Reading a nanobody interface on the chaperone FliS

The starting design is a nanobody of 114 residues that sits against helices of the flagellar secretion chaperone FliS from a Chloroflexota bacterium. The structures and outcomes that follow are all computed predictions, and none is a measurement of binding.

Target sequence: MAIQAYTNYQRTRTQTASPGELIVMMYGGAIRFLTMARQRIETGDIESGHRNLVRAQEIILELMVSVDVGVGPVAQNLFDLYEFMHRHLVRANVSKDAKMIDEVATLLRELLPAWEQAIAADTRGQGARVPTIADIRYATA

Starting nanobody: DVQLQESGGGLVQAGGSLRLSCAASGSFTLSGVGGWWRQAPGKEREFVARILRDRETSLADSVKGRFTISIDSAENTLALQMNRLKPEDTAVYYCFAFNGGEYWGQGTQVTVSS

Predicted structure:
């Protein structure tokens, strides 16, 4: 599972946050970098826009690596969405297209509550355990 | 909670066409990210098509040139137009969509007779 791979990485780096909390922090970071990148491009600071876009792209790649596509279609769809986000930001960076940056930020903002809800639901039943993709609100109905 | 409902399935002869629709319940608005998977008896679900708003579509190799995925903004539905259907397209077709999470429908049967 994507959460399981990230949990192993977390244990070698830090013990201060659960894997679910780290995903939420990564979303927050990516959204902040994208917001800044858009602002910098709009004001003509192309170099700062580029640096912020690269930072967001790196976070998207980390999210992609964390997804275990072997789990099934739910995980595959999420991986494909992240992969689109990455390609879209590469294109946005080449063309300096603020609208494309906004599109990725919007997708991340839409997904973030699902992770937050999954973390909250997990604390009801299992303490501070990492939510699985099956625990997430976007799992198959 | 959001629920997705597929419609438009049924029995059709080979060479025929069907249009599947996926509608969302409540205040859910299809934001344009979604797609279709299908599952034939005894097989795992396989990808069919994905659309990312009106920017990009992706189709499985087995359906390229025959299937088209689209979003009907007026109806708030995700559609799969299936042309030149073959018996191997027989499956339960499931829609999915992203809107504050990833949601899936219950499936609609498509049966293509030879």
């Amino acid at each position: 599972m994507a959460i399981q791979a990230y949990t192993n990485y977390q244990r070698t780096r830090t013990q201060t946050a659960s894997p679910g909390e780290l995903i939420v922090m990564m979303y927050g970071g990516a959204i902040r970098f994208l917001t800044m990148a858009r602002q910098r491009i709009e004001t003509g600071d192309i170099e700062s826009g580029h640096r912020n876009l690269v930072r967001a792209q790196e976070i998207i790649l980390e999210l992609m690596v964390s997804v275990d596509v072997g789990v099934g279609p739910v995980a595959q769809n999420l991986f494909d969405l992240y992969e689109f986000m990455h390609r879209h930001l590469v294109r946005a960076n080449v063309s300096k297209d603020a609208k494309m940056i906004d599109e990725v930020a919007t997708l991340l903002r839409e997904l973030l509550p699902a992770w937050e809800q999954a973390i909250a639901a997990d604390t009801r039943g299992q303490g501070a355990r990492v939510p699985t993709i099956a625990d997430i609100r976007y799992a198959t109905a | 909670d959001v629920q997705l409902q597929e419609s438009g399935g049924g029995l059709v002869q080979a060479g025929g066409s069907l249009r599947l629709s996926c509608a969302a319940s409540g205040s859910f608005t299809l934001s344009g990210v979604g797609g279709w998977w299908r599952q034939a008896p005894g097989k795992e679900r396989e990808f069919v098509a994905r659309i990312l708003r009106d920017r990009e579509t992706s189709l499985a190799d087995s359906v390229k040139g025959r299937f088209t995925i689209s979003i009907d903004s007026a109806e708030n539905t995700l559609a799969l137009q299936m042309n030149r259907l073959k018996p191997e397209d027989t499956a339960v077709y499931y829609c999915f969509a992203f809107n504050g999470g990833e949601y899936w429908g219950q499936g609609t049967q498509v049966t293509v007779s030879s």

Numbering runs sequentially along each chain, without an antibody scheme. The nanobody's framework residues Trp37, Arg45 and Trp104 gather around target Pro73. Its CDR3 loop lays Phe96, Phe98 and Glu102 against target Asn77, while CDR2 covers target Phe84 and forms salt bridges with Asp80, Arg87, Arg91 and Glu103 of FliS. Each trial makes substitutions in the template, the best nanobody so far, and is judged against it.

What happens with Glu56Ala/Glu102Ala, in CDR2 and CDR3?

Result: predicted binding is greatly reduced, and the variant cannot be placed reliably. In the template, Glu56 rests on target Phe84 and pairs with target Arg87 and Arg91, while Glu102 lies against target Val74 and hydrogen-bonds to target Asn77. Alanine offers neither the reach nor the charge, but we cannot divide the loss between the two sites.

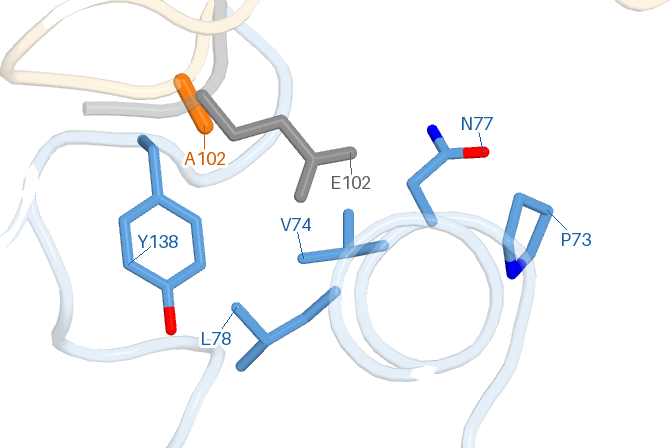
Glu102Ala near target Val74 and Asn77, with the old side chain in gray, the new one in orange and target residues in blue. In every panel, a dashed line is a polar contact in that particular model; some don't hold up in repeat predictions, and the text doesn't count them.

What if Glu102Ala is paired with a CDR1 substitution, as Val33Tyr/Glu102Ala?

Result: this pair is predicted to weaken binding sharply, with no dependable pose. The template's Val33 only grazes target Leu81 and Leu107. Tyrosine adds considerable bulk there while alanine removes the group that bonds to target Asn77, and either could be responsible.

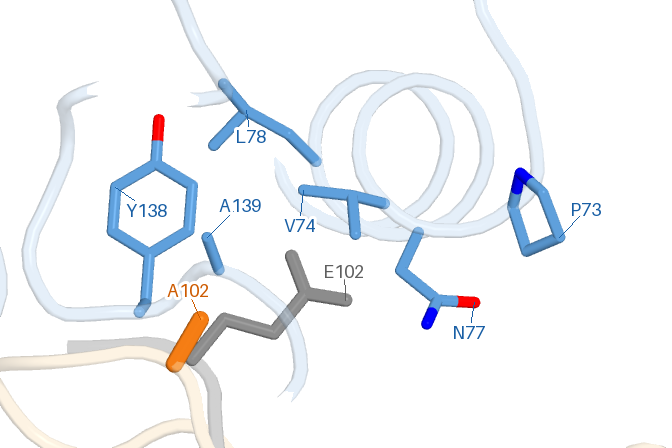
Glu102Ala beside target Pro73, Val74, Asn77 and Leu78.

How about exchanging two CDR3 neighbors, Asn99Gly/Gly100Asn?

Result: predicted binding is greatly improved, and this becomes the template. Position 99 goes from having no consistent contact to brushing target Glu110 and Leu111. Position 100 brushes target Glu110 and Ala114 both before and after, and the nanobody's Glu56 loses its bridge to target Arg91. These contacts do not explain the gain. Glycine allows unusual backbone angles, so moving it may ease the loop's shape, though neither substitution is tested alone.

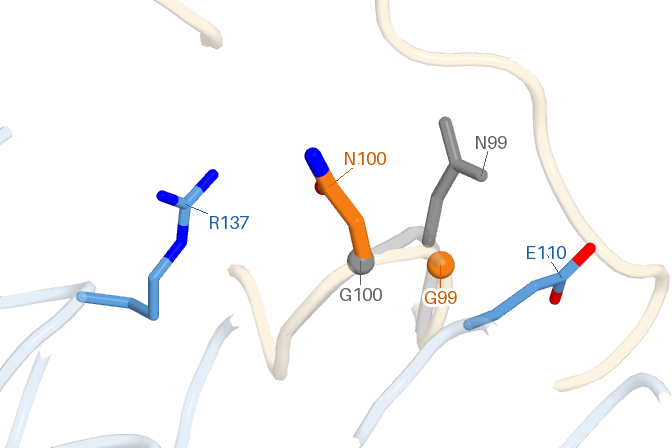
Asn99Gly/Gly100Asn with target Glu110 and Arg137.

What does Glu56Leu/Ser58Arg do in CDR2?

Result: predicted binding is strongly reduced. Leu56 lies against target Phe84 but cannot keep the glutamate's salt bridge to target Arg87. Arg58, replacing a serine with no stable contact, puts positive charge near that same arginine, and so now does the nanobody's Arg50. Its Arg55 also comes away from target Phe84 and His88. Trading attraction for repulsion is a plausible cause.

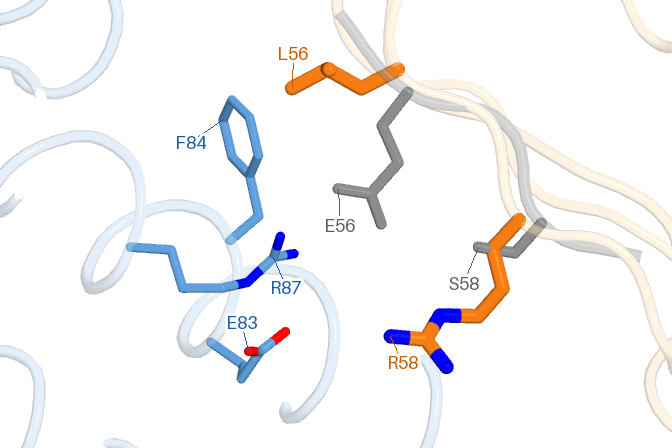
Glu56Leu/Ser58Arg with target Glu83, Phe84 and Arg87.

And an aromatic ring at the same position, Glu56Phe?

Result: the substitution is predicted to weaken binding greatly. The ring settles against target Phe84 and His88, but the bridge to target Arg87 is gone, and the nanobody's Arg55 again loses its hold on those two target rings. This single change suggests that new packing cannot repay the loss of the charge pair and the disturbance next door.

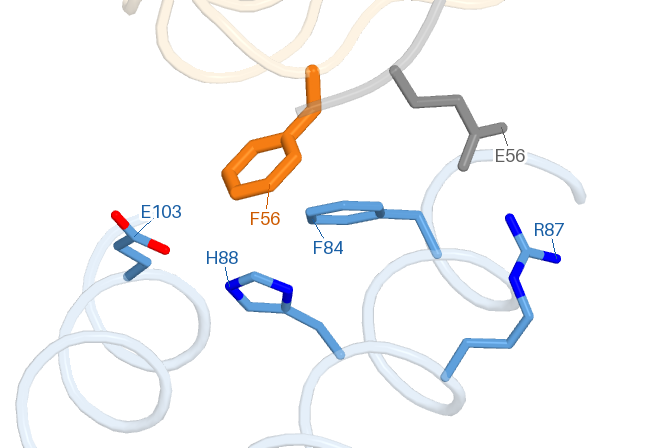
Glu56Phe among target Phe84, Arg87, His88 and Glu103.

What follows from Arg55Leu/Glu102Tyr, in CDR2 and CDR3?

Result: predicted binding is much reduced, and no trustworthy pose emerges. The template's Arg55 lies along target Phe84 and His88 and pairs with target Glu103, which leucine cannot do. Tyrosine meanwhile puts a large ring where Glu102 meets target Val74 and Asn77. Either change could account for the loss.

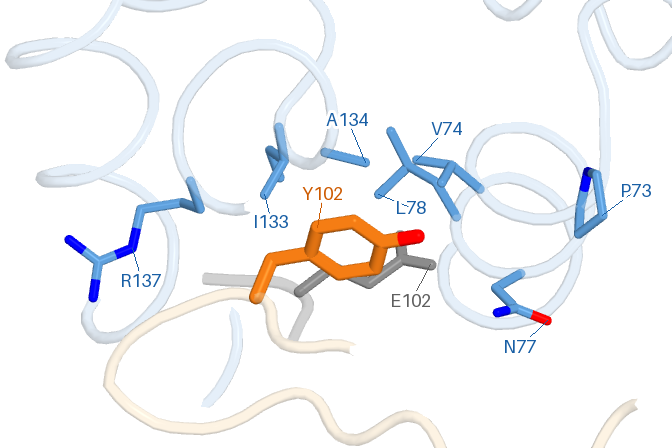
Glu102Tyr near target Val74, Asn77 and Arg137.

What about Glu102Asp, which keeps the charge and shortens the side chain by one carbon?

Result: even this is predicted to weaken binding severely, leaving the placement uncertain. Since the negative charge remains, the likely issue is geometry. Glutamate seems to have the length needed to rest on target Val74 while hydrogen-bonding to target Asn77.

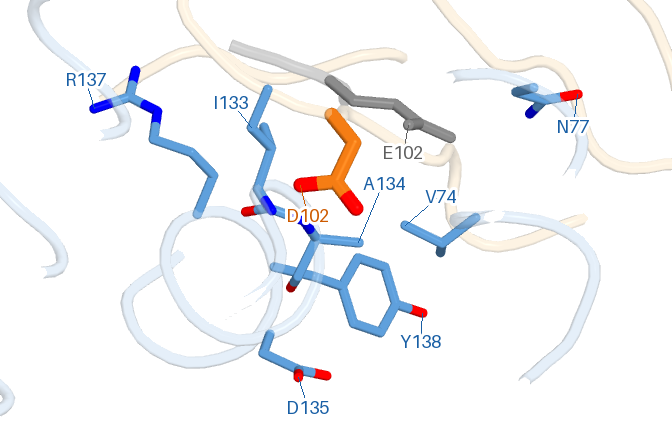
Glu102Asp near target Val74, Asn77 and Arg137.

How does Leu52Ile, an exchange of isomers in CDR2, fare?

Result: predicted binding is improved, and the substitution joins the template. Both side chains lie against target Phe84, and the nanobody's Glu56 now packs on that ring too. Isoleucine branches closer to the backbone and may seat the loop more snugly, though the contacts change too little to be sure.

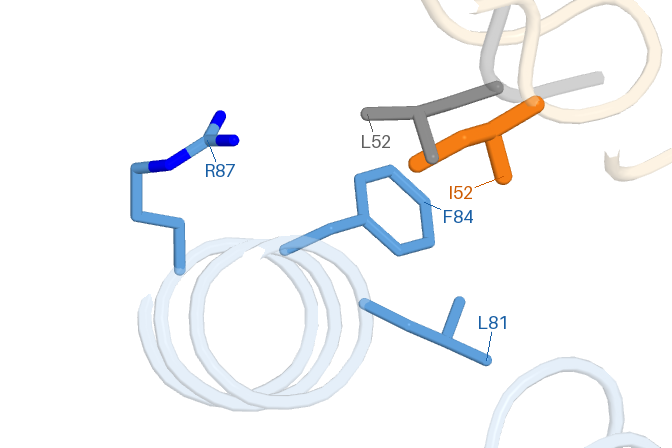
Leu52Ile with target Leu81, Phe84 and Arg87.

What does Phe98Val do in CDR3?

Result: predicted binding is sharply reduced. The nanobody's Phe98 spans target Asn77, Leu78, Leu81 and Leu111, whereas valine reaches only Leu111. It is still hydrophobic, but probably leaves much of this leucine-lined patch unfilled.

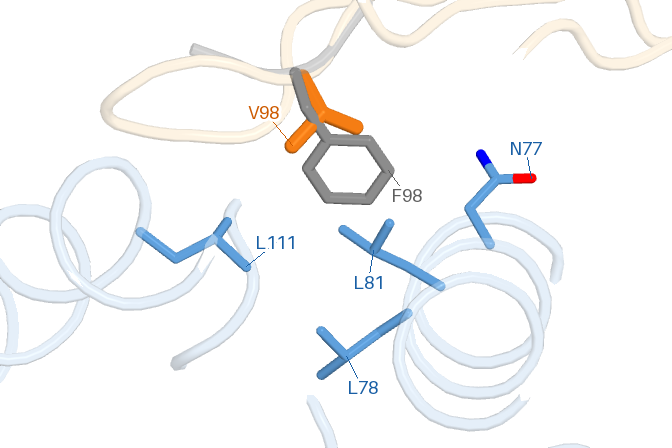
Phe98Val with target Asn77, Leu78, Leu81 and Leu111.

Now consider Arg53Pro/Phe96Met, in CDR2 and CDR3: what happens?

Result: the pair is predicted to weaken binding greatly, and the nanobody adopts a different pose. Its Arg53 lies on target Leu107 and pairs with target Glu110 in the template, while Pro53 makes no lasting contact. Phe96 rests on target Asn77, but Met96 ends up against target Leu22 and Met25. Those new contacts reflect the altered pose, which we cannot assign to either substitution alone.

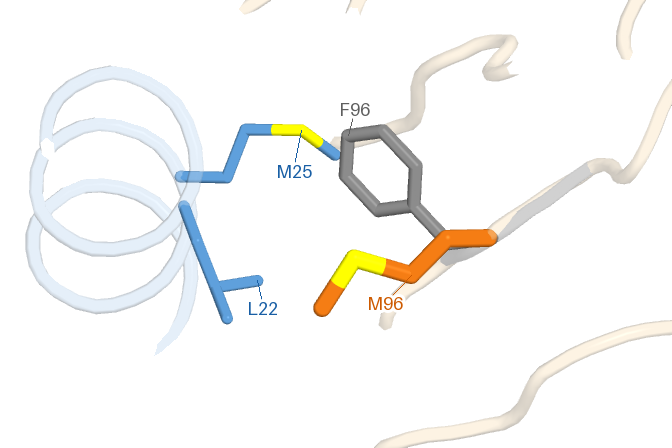
Phe96Met with target Leu22 and Met25.

What is the effect of Tyr103Gln in CDR3?

Result: predicted binding is essentially unchanged, so the template keeps tyrosine. Both residues lie against target Thr140, near the end of that chain. The contact apparently does not require a ring.

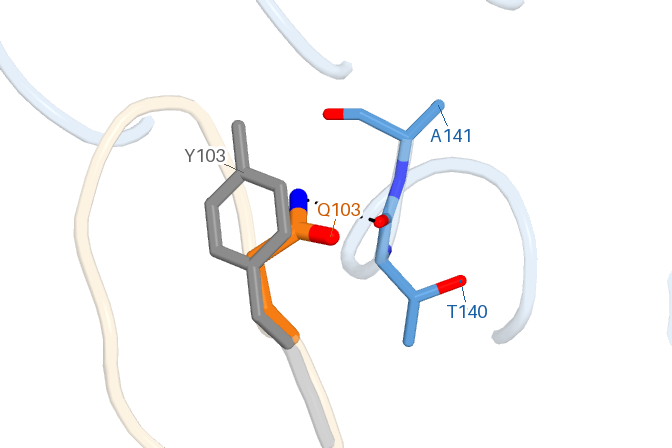
Tyr103Gln beside target Thr140 and Ala141.

What does Val33Tyr do on its own?

Result: predicted binding is greatly reduced. The template's Val33 now packs against target Leu81, but tyrosine finds no consistent partner. The pose shifts, and the nanobody's Glu102 loses its packing on target Asn77. The ring is probably too large for the space valine occupies.

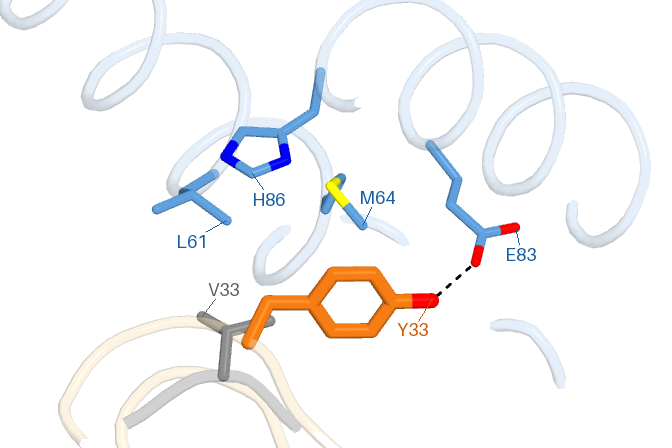
Val33Tyr with target Leu61, Met64, Glu83 and His86.

How does a mid-sized hydrophobic residue fare in CDR3, with Phe98Leu?

Result: it is predicted to weaken binding heavily, and no convincing pose is found. Taken with the valine variant, this suggests that covering target Asn77, Leu78, Leu81 and Leu111 calls for the size and flat shape of phenylalanine.

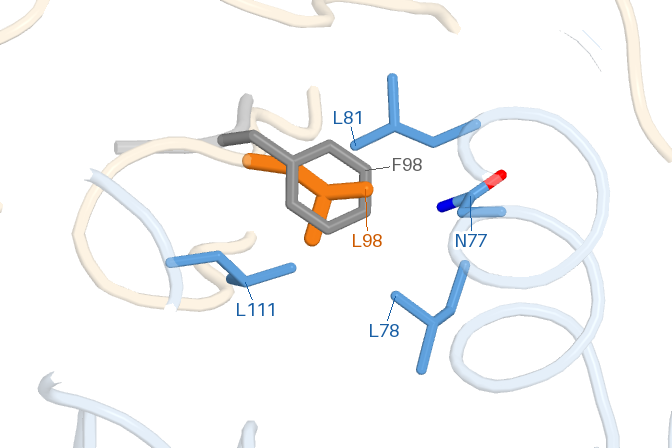
Phe98Leu against target Asn77, Leu78, Leu81 and Leu111.

What about Glu56Ile/Asn100Asp, in CDR2 and CDR3?

Result: predicted binding is strongly reduced. Asn100 only skims target Glu110, Pro113, Ala114 and Thr140, whereas Asp100 hydrogen-bonds to target Gln117, and the nanobody's Trp37 gains packing on target Asn77. Ile56, however, keeps the contact with target Phe84 without the bridge to Arg87, and the nanobody's Arg55 leaves target Phe84 and His88. That echoes the leucine and phenylalanine variants at 56, although Asp100 may share the blame.

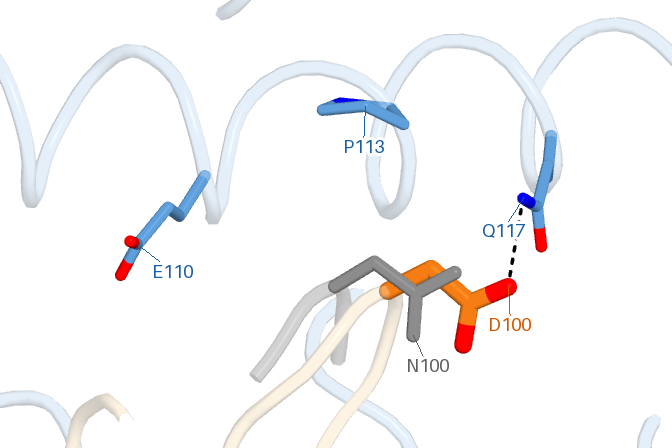
Asn100Asp with target Glu110, Pro113 and Gln117.

What happens with Phe96Leu in CDR3?

Result: predicted binding is much reduced, with no reliable placement. The template's Phe96 packs against target Asn77. A flat ring may suit that flat amide better than a branched chain does, which would also fit the poor showing of the pair containing methionine.

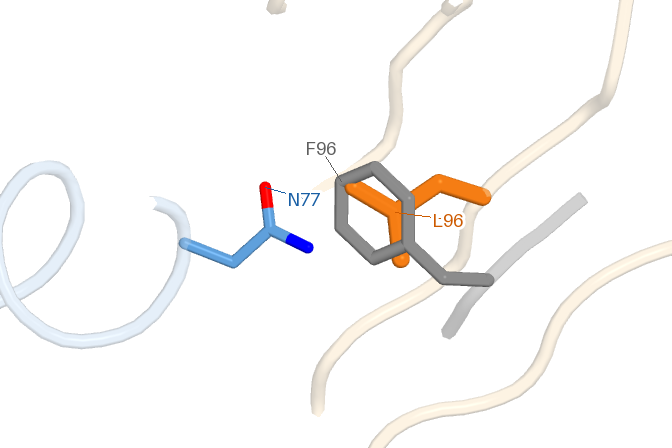
Phe96Leu next to target Asn77.

And Asn100Ile, further along the same loop?

Result: this substitution is predicted to weaken binding greatly, and the pose becomes uncertain. The light contacts of Asn100 around target Glu110 and Pro113 do not explain so large a loss. Isoleucine may restrict a backbone shape that the loop needs.

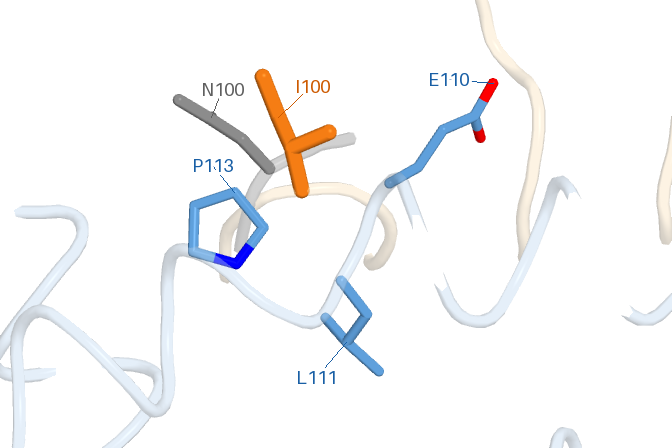
Asn100Ile near target Glu110, Leu111 and Pro113.

What does Ser31Arg do in CDR1?

Result: predicted binding is about the same, and the template stays. Serine hardly reaches target Glu110, while arginine packs against it and forms a salt bridge, but the nanobody's Val33 loses its packing on target Leu81. The effects may cancel, or an extra bridge may add little where the template's Arg53 already supplies one.

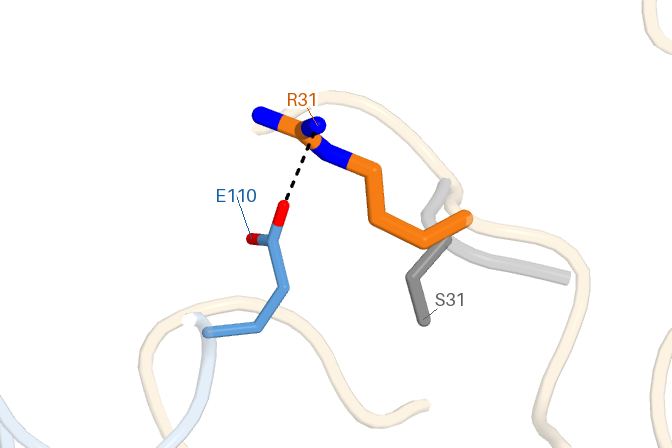
Ser31Arg with target Glu110.

The best design carries Leu52Ile/Asn99Gly/Gly100Asn. Its predicted binding is greatly improved over the start, and its interface is modelled with confidence.

Final nanobody: DVQLQESGGGLVQAGGSLRLSCAASGSFTLSGVGGWWRQAPGKEREFVARIIRDRETSLADSVKGRFTISIDSAENTLALQMNRLKPEDTAVYYCFAFGNGEYWGQGTQVTVSS

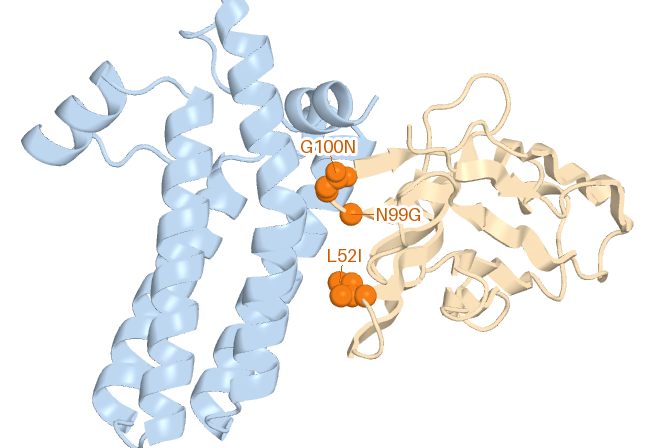
The final complex, with the target in pale blue, the nanobody in pale orange and the side chains of Leu52Ile/Asn99Gly/Gly100Asn as orange spheres.

So what does this target want from a binder? Around target Asn77 and the nearby leucines, the predictions favor phenylalanine at nanobody positions 96 and 98, a full-length glutamate at 102 and a compact valine at 33. Around target Phe84, they favor isoleucine at 52 and glutamate at 56, paired with target Arg87. In CDR3 they prefer Gly99 followed by Asn100, perhaps for loop shape.

The nanobody's Arg50, Arg53 and Arg55 meet target Asp80, Glu110 and Glu103 respectively, and its Trp37, Arg45 and Trp104 cover target Pro73, though none of these is tested alone. Positions 31 and 103 each tolerate the one substitution tried. The predictions argue against shrinking either phenylalanine, shortening Glu102, adding bulk at 33, putting isoleucine at 100, or giving up the charge at 56 for hydrophobic contact.